# A minibinder for D-aminoacyl-tRNA deacylase

The target was D-aminoacyl-tRNA deacylase from Bacillota.

Target sequence: MKFVIQRVNHAKLFVDGKLISSIGKGICVYLGISKDDTSEDILKYAKKIVALRIFENNDGKIGLSIKDISGEILLISQFTLLADSWKGNRPDFSFAATAANALVLYQGFADAIKAQGVPICLGSFGAHMTIEQDNDGPFTLIL

Starting binder sequence: GEVEEKTEEEEKDGRLYLTATAKKGDREITLKASMDADDEEEVKLQRKLMLLLLKRAVRYLENN

Co-folded model of the target and the binder:
């Protein structure tokens, strides 16, 4: 699994001009699922993401987790994170999982986050999405 | 036809291997996990997750 994690003050996700999901303070999580990903990876990464201390305390220092701030997650399926773009100018996505496997694991990841008590909103899997983010920092991690 | 589902477990060399399969005609979704067989809490969580993922796979095949 590949993740891009961005800290936000708020975010909105649209499909065909319609608002599908909205979060306040929290993180946008872009998730790419590869052919070799397994369900054991779901629990590993879900635990890690909830435990990350990436939010500022009252002194402006990094020390708080998403649970500490009662934050929300917007989870976005993004198979293009698996691109190999160094061997040519056309990205190669051959490492991406099938749509069926990717959807099942994407939904399972959301379930694992919910089980830890963090609110999570989903995008529309396979749709063209427009995303508005108010990046906080900015602060970006790649997992 | 109906969606067929199957689960298998195998323990080998201290590791537990879980496999769940959903099949409808020619289409098949296979879900796999492996973990330390002696990690009882991890095994419990992974079994629970595997059953949930299998339900999602079955629903996918029923609707597509």

All structures and outcomes described here were predicted by computation, and none was measured experimentally.

## The binder helix and its neighboring strand

In round 1, the sequence containing Leu49Phe and Arg56Tyr was predicted to bind more tightly than the starting design. Both positions lay on the binder's helix. Phe49 kept leucine's contacts with target Ser39, Ile42 and Leu43 and also reached Gly108, where the absence of a side chain plausibly left room for a ring. Tyr56 traded arginine's salt bridge to target Asp111 and hydrogen bond to Gln107 for broader packing and a hydrogen bond to Asp111. The pair was carried forward as the reference, the best design so far.

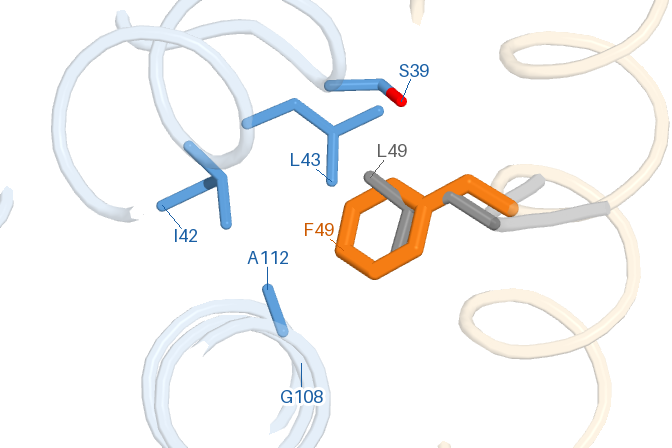
Leu49Phe beside target Ile42, Leu43 and Gly108, with the old side chain gray, the new one orange and target residues blue. In every panel, a dashed line is a polar contact in that particular model; a bond that most other predictions lack is treated as absent in the text.

In round 2, Gln46Asn with Phe49Tyr probably impaired binding severely. In the reference, Gln46 hydrogen-bonded to target Ser39 and rested against Glu40, but the variant could not be placed reliably on the target. A shorter amide may have fallen out of reach, or the tyrosine hydroxyl may have suited the largely nonpolar site poorly.

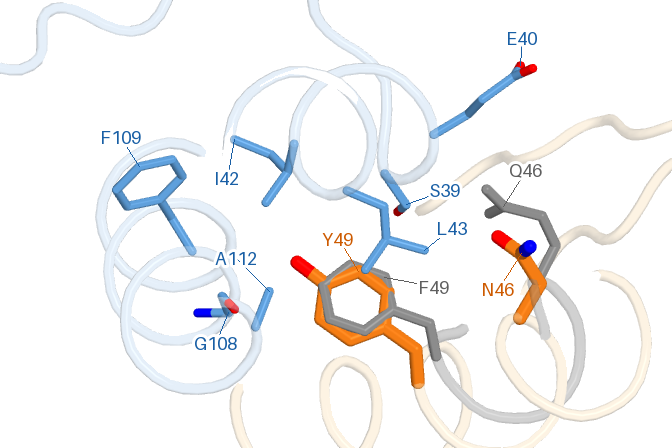
Phe49Tyr and Gln46Asn with target Ser39, Glu40, Leu43 and Gly108.

For predicted binding, Ala33Gly with Gln46Met in round 3 was essentially inconsequential. Strand position 33 only grazed the target with either residue. Met46 gave up the hydrogen bond to target Ser39 but lay against Ser39, Glu40 and Leu43, while binder Arg15 gained a salt bridge to target Glu40. Gains and losses may have balanced, and the reference was retained.

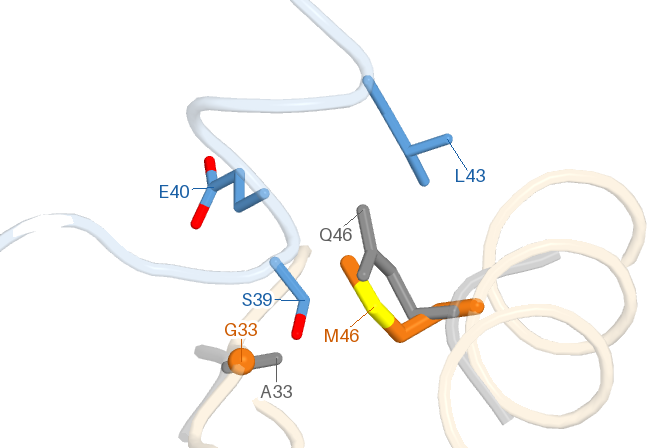
Gln46Met and Ala33Gly near target Ser39, Glu40 and Leu43.

## The helix face from target Lys47 to Asp111

The Leu45Glu and Leu52Arg variant of round 4 showed improved binding in the model. The leucines had touched target Leu43 and Asp111, respectively. Their replacements preserved those contacts and added salt bridges, Glu45 to target Lys47 and Arg52 to target Asp111. Long charged side chains can pack through their methylene groups while pairing their tips with opposite charges, which likely suited these sites. Both substitutions entered the reference.

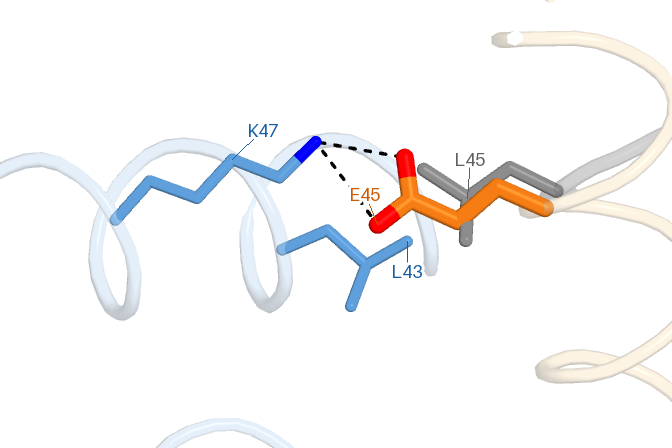
Leu45Glu beside target Leu43 and Lys47.

Round 5 examined Glu45His, Tyr56Phe and Ala57Arg, and the computed result was a large loss relative to the reference. No dependable bound arrangement emerged. Histidine lacked the negative charge that had paired with target Lys47, phenylalanine lacked a hydroxyl to offer Asp111, and arginine put bulk and charge near Val104. Any of these could have contributed.

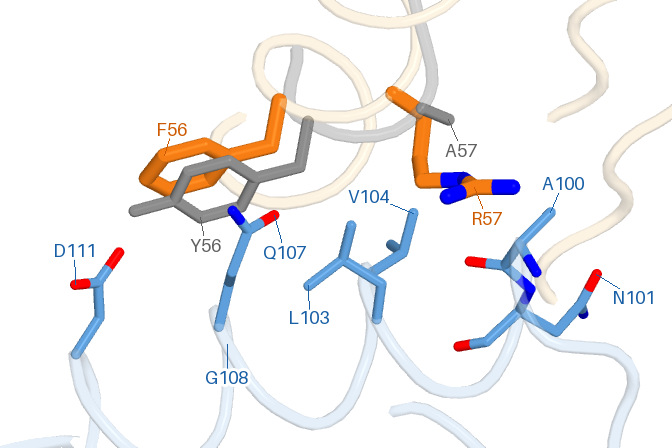
Tyr56Phe and Ala57Arg, laid onto the reference pose, near target Val104, Gln107 and Asp111.

In round 6, the sequence containing Phe49Trp and Leu53Asp was predicted to bind far more loosely. Its position on the target was uncertain, so only the old contacts offered clues. Leu53 had lain against target Ser39, Val104 and Leu105, a mostly hydrophobic patch where burying a carboxylate would be costly. Tryptophan may also have been too large for the space that Phe49 occupied.

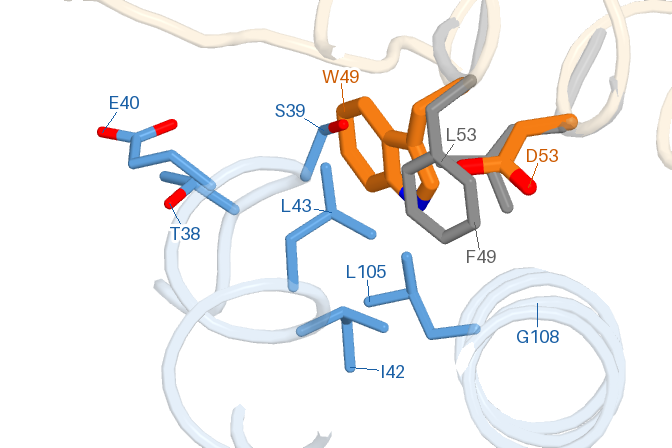
Phe49Trp and Leu53Asp, superimposed on the reference pose, with target Ser39, Ile42, Leu43 and Leu105.

Glu45Met with Phe49Asn, in round 7, probably weakened binding greatly. Met45 still touched target Leu43 but could not form the salt bridge to Lys47. Asn49 hydrogen-bonded to target Ser39 and stayed against Leu43, yet no longer reached Ile42 or Gly108. The new hydrogen bond apparently could not repay the combined loss of charge pairing and aromatic packing.

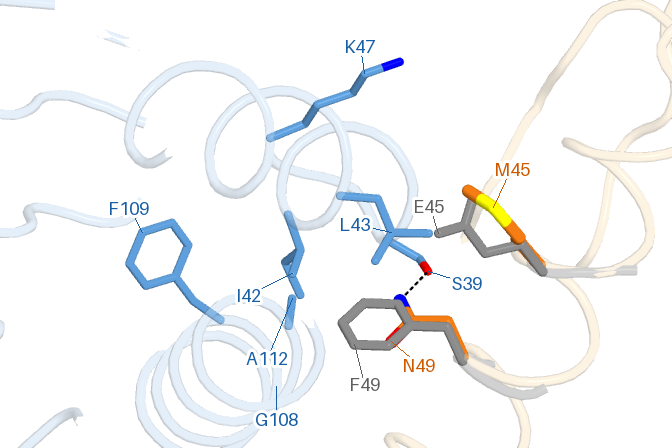
Phe49Asn and Glu45Met with target Ser39, Leu43, Lys47 and Gly108.

## Around target Ser39 and Val104

In round 8, Thr30Pro with Met50Asn was roughly neutral for modelled binding. Proline, which has no amide hydrogen, removed the strand's backbone hydrogen bond to target Asn101. Asn50 replaced methionine's packing against target Ser39 with a hydrogen bond, and the backbone of binder Lys32 gained another to the same serine, perhaps in compensation. Neither substitution was kept.

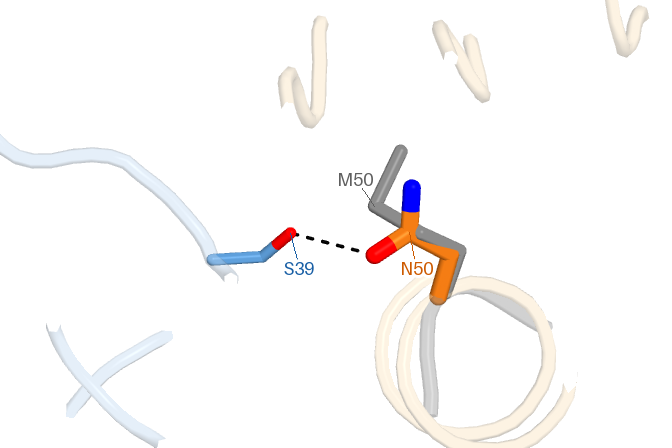
Met50Asn next to target Ser39.

The Met50Phe and Ala57Val variant of round 9 showed sharply reduced predicted binding. Phe50 scarcely met target Ser39, and binder Gln46 lost its hydrogen bond to that residue. Val57 made fuller contact with target Val104 than alanine had, but binder Leu31 lost its own contact there. The added bulk may have unsettled neighbors that already fitted.

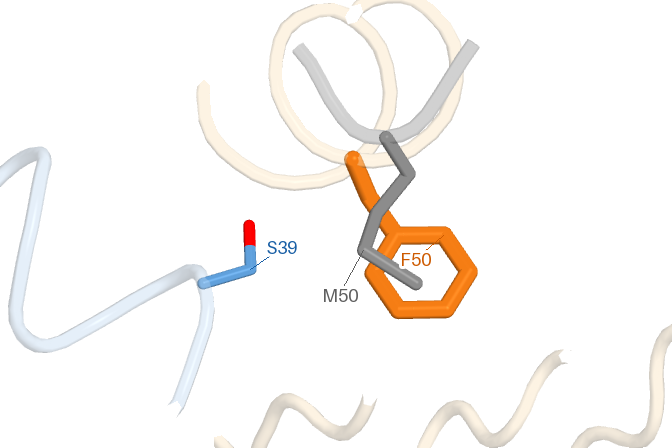
Met50Phe next to target Ser39.

Round 10 examined Ala33Ser, Ser34Asn and Tyr60Glu, and the prediction was a large loss against the reference. Ser33 gained a hydrogen bond to target Ser39, but Asn34 forfeited the backbone and side-chain hydrogen bonds that serine had made to target Glu40. On the helix, Glu60 kept tyrosine's contact with target Ala100 but not with Leu103. Either the loosened strand or the reduced hydrophobic cover could have mattered.

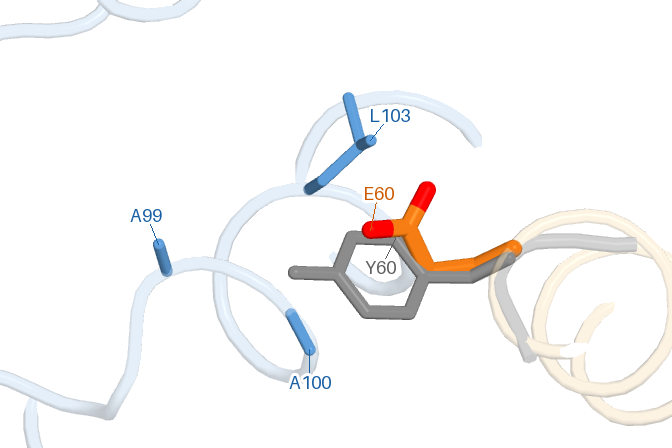
Tyr60Glu beside target Ala99, Ala100 and Leu103.

In round 11, the sequence containing Gln46His and Ala57Ile bound much more loosely in the model. His46 remained against target Glu40 and Leu43 without glutamine's hydrogen bond to Ser39, and binder Ser34 lost a hydrogen bond to target Glu40. Ile57 engaged target Val104 while binder Leu31 shifted from Val104 to Leu105. This echoed round 9 and suggested that larger residues at position 57 competed with the strand for space.

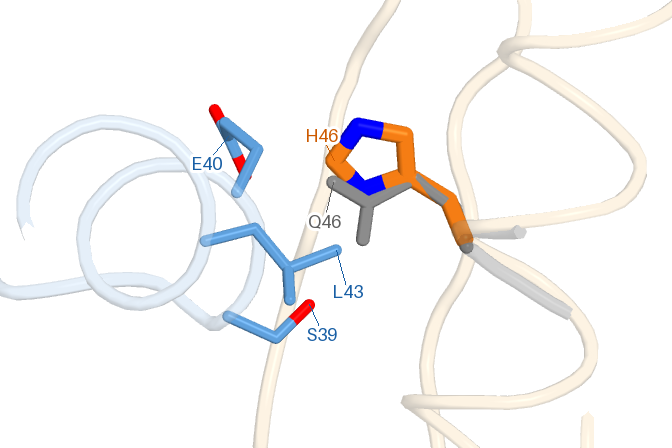
Gln46His near target Ser39, Glu40 and Leu43.

Thr30Pro with Leu31Ile, in round 12, probably made little difference to binding. Ile31 rested on target Val104 as leucine had, and proline again removed the backbone hydrogen bond to target Asn101. Together with round 8, this implied that the bond was dispensable. The round 4 design remained the reference.

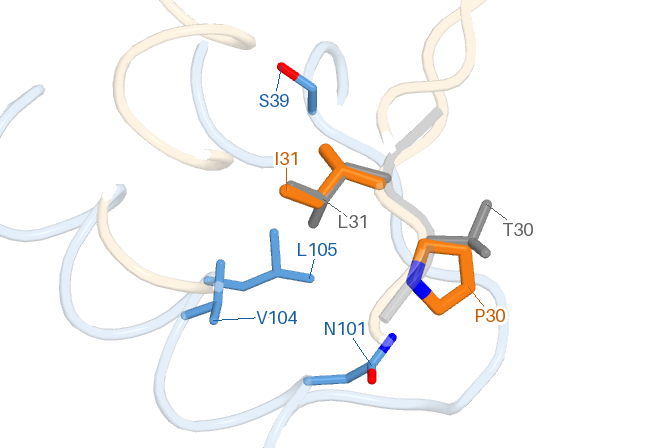
Leu31Ile and Thr30Pro with target Asn101, Val104 and Leu105.

## The helix face and the periphery

For predicted binding, the round 13 combination of Ile29Lys, Phe49Tyr and Tyr60Phe was very harmful. The model gave no trustworthy placement. Lysine introduced a charge where Ile29 had met target Ala100, and position 60, previously against Ala100 and Leu103, lost its hydroxyl. Tyr49 had also featured in the steep decline of round 2, which made it a suspect, although it was not tested alone.

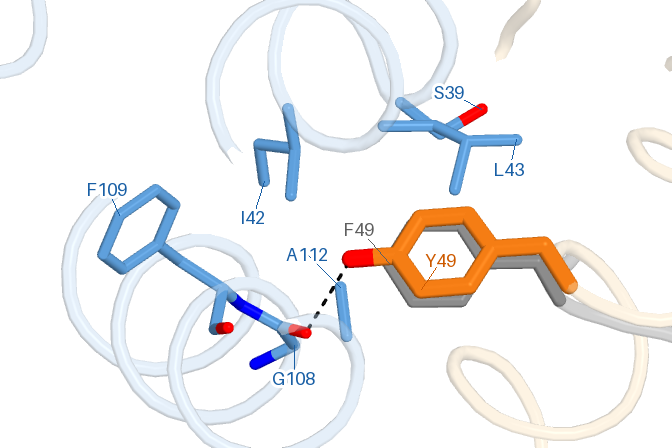
Phe49Tyr among target Ile42, Leu43, Gly108 and Ala112.

The Gln46Met and Tyr56Arg variant of round 14 showed about the same computed binding as the reference, which was retained. Met46 again exchanged a hydrogen bond for packing. Arg56 gave up target Val104 but recovered its original hydrogen bond to Gln107 and salt bridge to Asp111. Position 56 thus seemed to accept either chemistry, pointing indirectly to Phe49 as the likelier source of the gain in round 1.

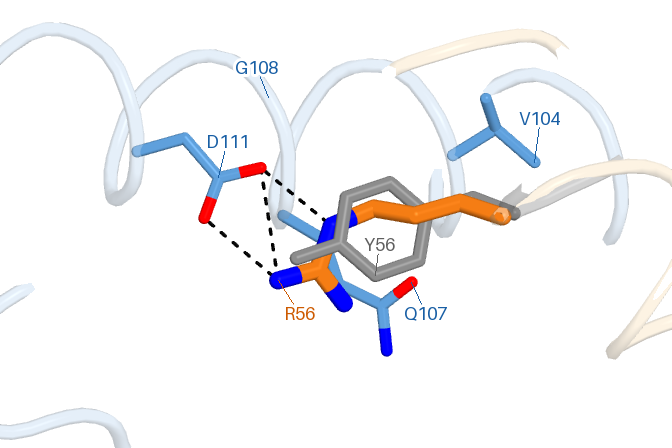
Tyr56Arg beside target Val104, Gln107 and Asp111.

Round 15 examined Glu4Val, Val43Ile and Arg52Pro, and the modelled result fell far below the reference. Binder positions 4 and 43 made no lasting contact with the target before or after. Pro52 abandoned the packing and salt bridge with target Asp111, Tyr56 lost its hydrogen bond to that residue, and binder Leu53 moved from target Ser39 and Val104 to Gly108. These wider shifts were consistent with proline distorting the helix.

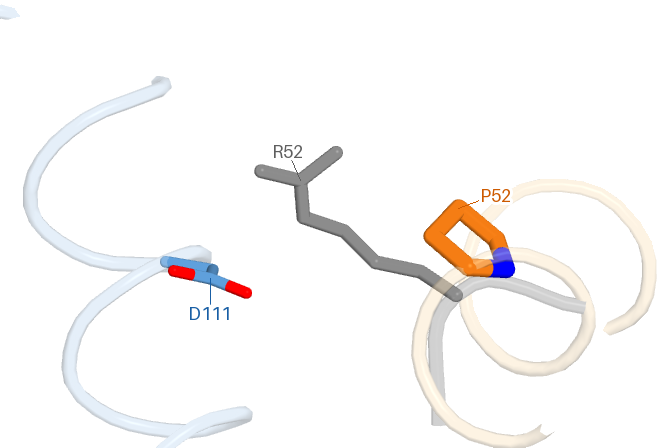
Arg52Pro opposite target Asp111.

In round 16, the sequence containing Gln46Asn, Ala57Trp and Tyr60Met was expected to bind far more loosely, and its bound geometry was unresolved. Tryptophan may have crowded target Val104, which alanine had only brushed. Shortening Gln46 also put its hydrogen bond to target Ser39 at risk, and methionine removed the ring that had covered target Ala100 and Leu103.

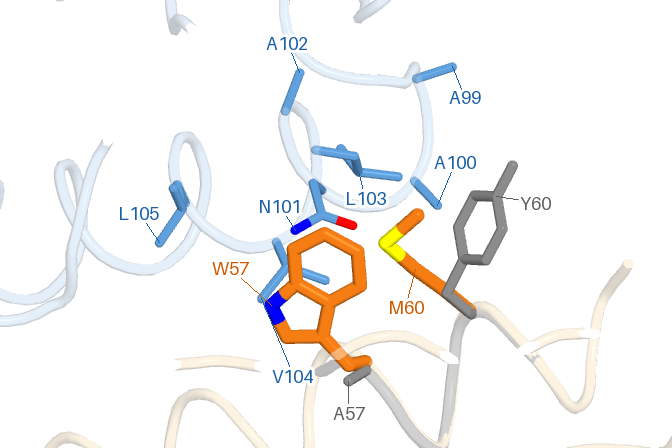
Tyr60Met and Ala57Trp, laid onto the reference pose, near target Ala100, Leu103 and Val104.

In round 17, the binder substitutions Leu31Ile, Met35Val and Glu40Pro were predicted to improve binding. Ile31 preserved the contact with target Val104, and binder Gln46 added packing against target Ser39. Binder positions 35, on the strand, and 40, on the helix, had no persistent target contact in either form, so the contacts did little to explain the gain. An effect on the binder's own fold was possible. All three substitutions were carried forward.

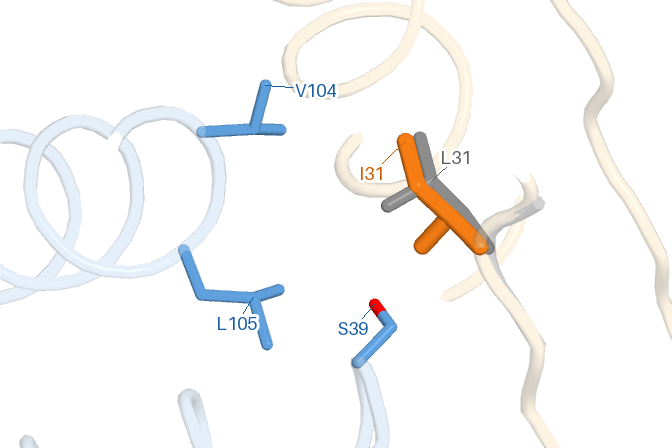
Leu31Ile with target Ser39, Val104 and Leu105.

## The interface as a whole

The round 17 design was the best overall, with predicted binding far better than at the start. It combined Leu31Ile, Met35Val, Glu40Pro, Leu45Glu, Leu49Phe, Leu52Arg and Arg56Tyr, and its interface was modelled with confidence.

Final binder sequence: GEVEEKTEEEEKDGRLYLTATAKKGDREITIKASVDADDPEEVKEQRKFMLRLLKYAVRYLENN

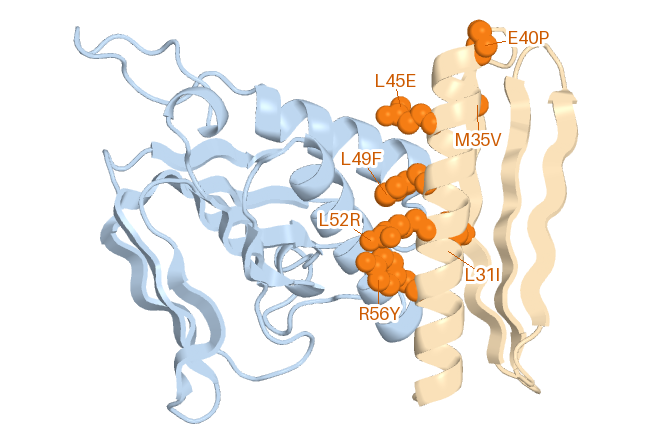
The final complex, with the target pale blue, the binder pale orange and side chains that differ from the start as orange spheres.

The predictions favored a helix with a hydrophobic center flanked by complementary charges. At the center, Phe49 met target Ile42, Leu43, Gly108 and Ala112, while Leu53 met Ser39 and Val104. On the flanks, acidic Glu45 paired with target Lys47 and basic Arg52 with target Asp111. Farther along, Tyr60 covered target Ala100 and Leu103. The strand supplied aliphatic side chains at positions 29 and 31 for target Ala100 and Val104, with hydrogen bonds from the Lys32 backbone to target Ser39 and from Ser34 to target Glu40.

There appeared to be room for glutamine or methionine at binder position 46, methionine or asparagine at 50, and tyrosine or arginine at 56. The predictions disfavored designs that replaced Phe49 or Tyr60, enlarged Ala57, removed the charge of Glu45, or introduced Asn34, Asn46, Pro52 or Asp53, although each of these changes was seen only in combination with others.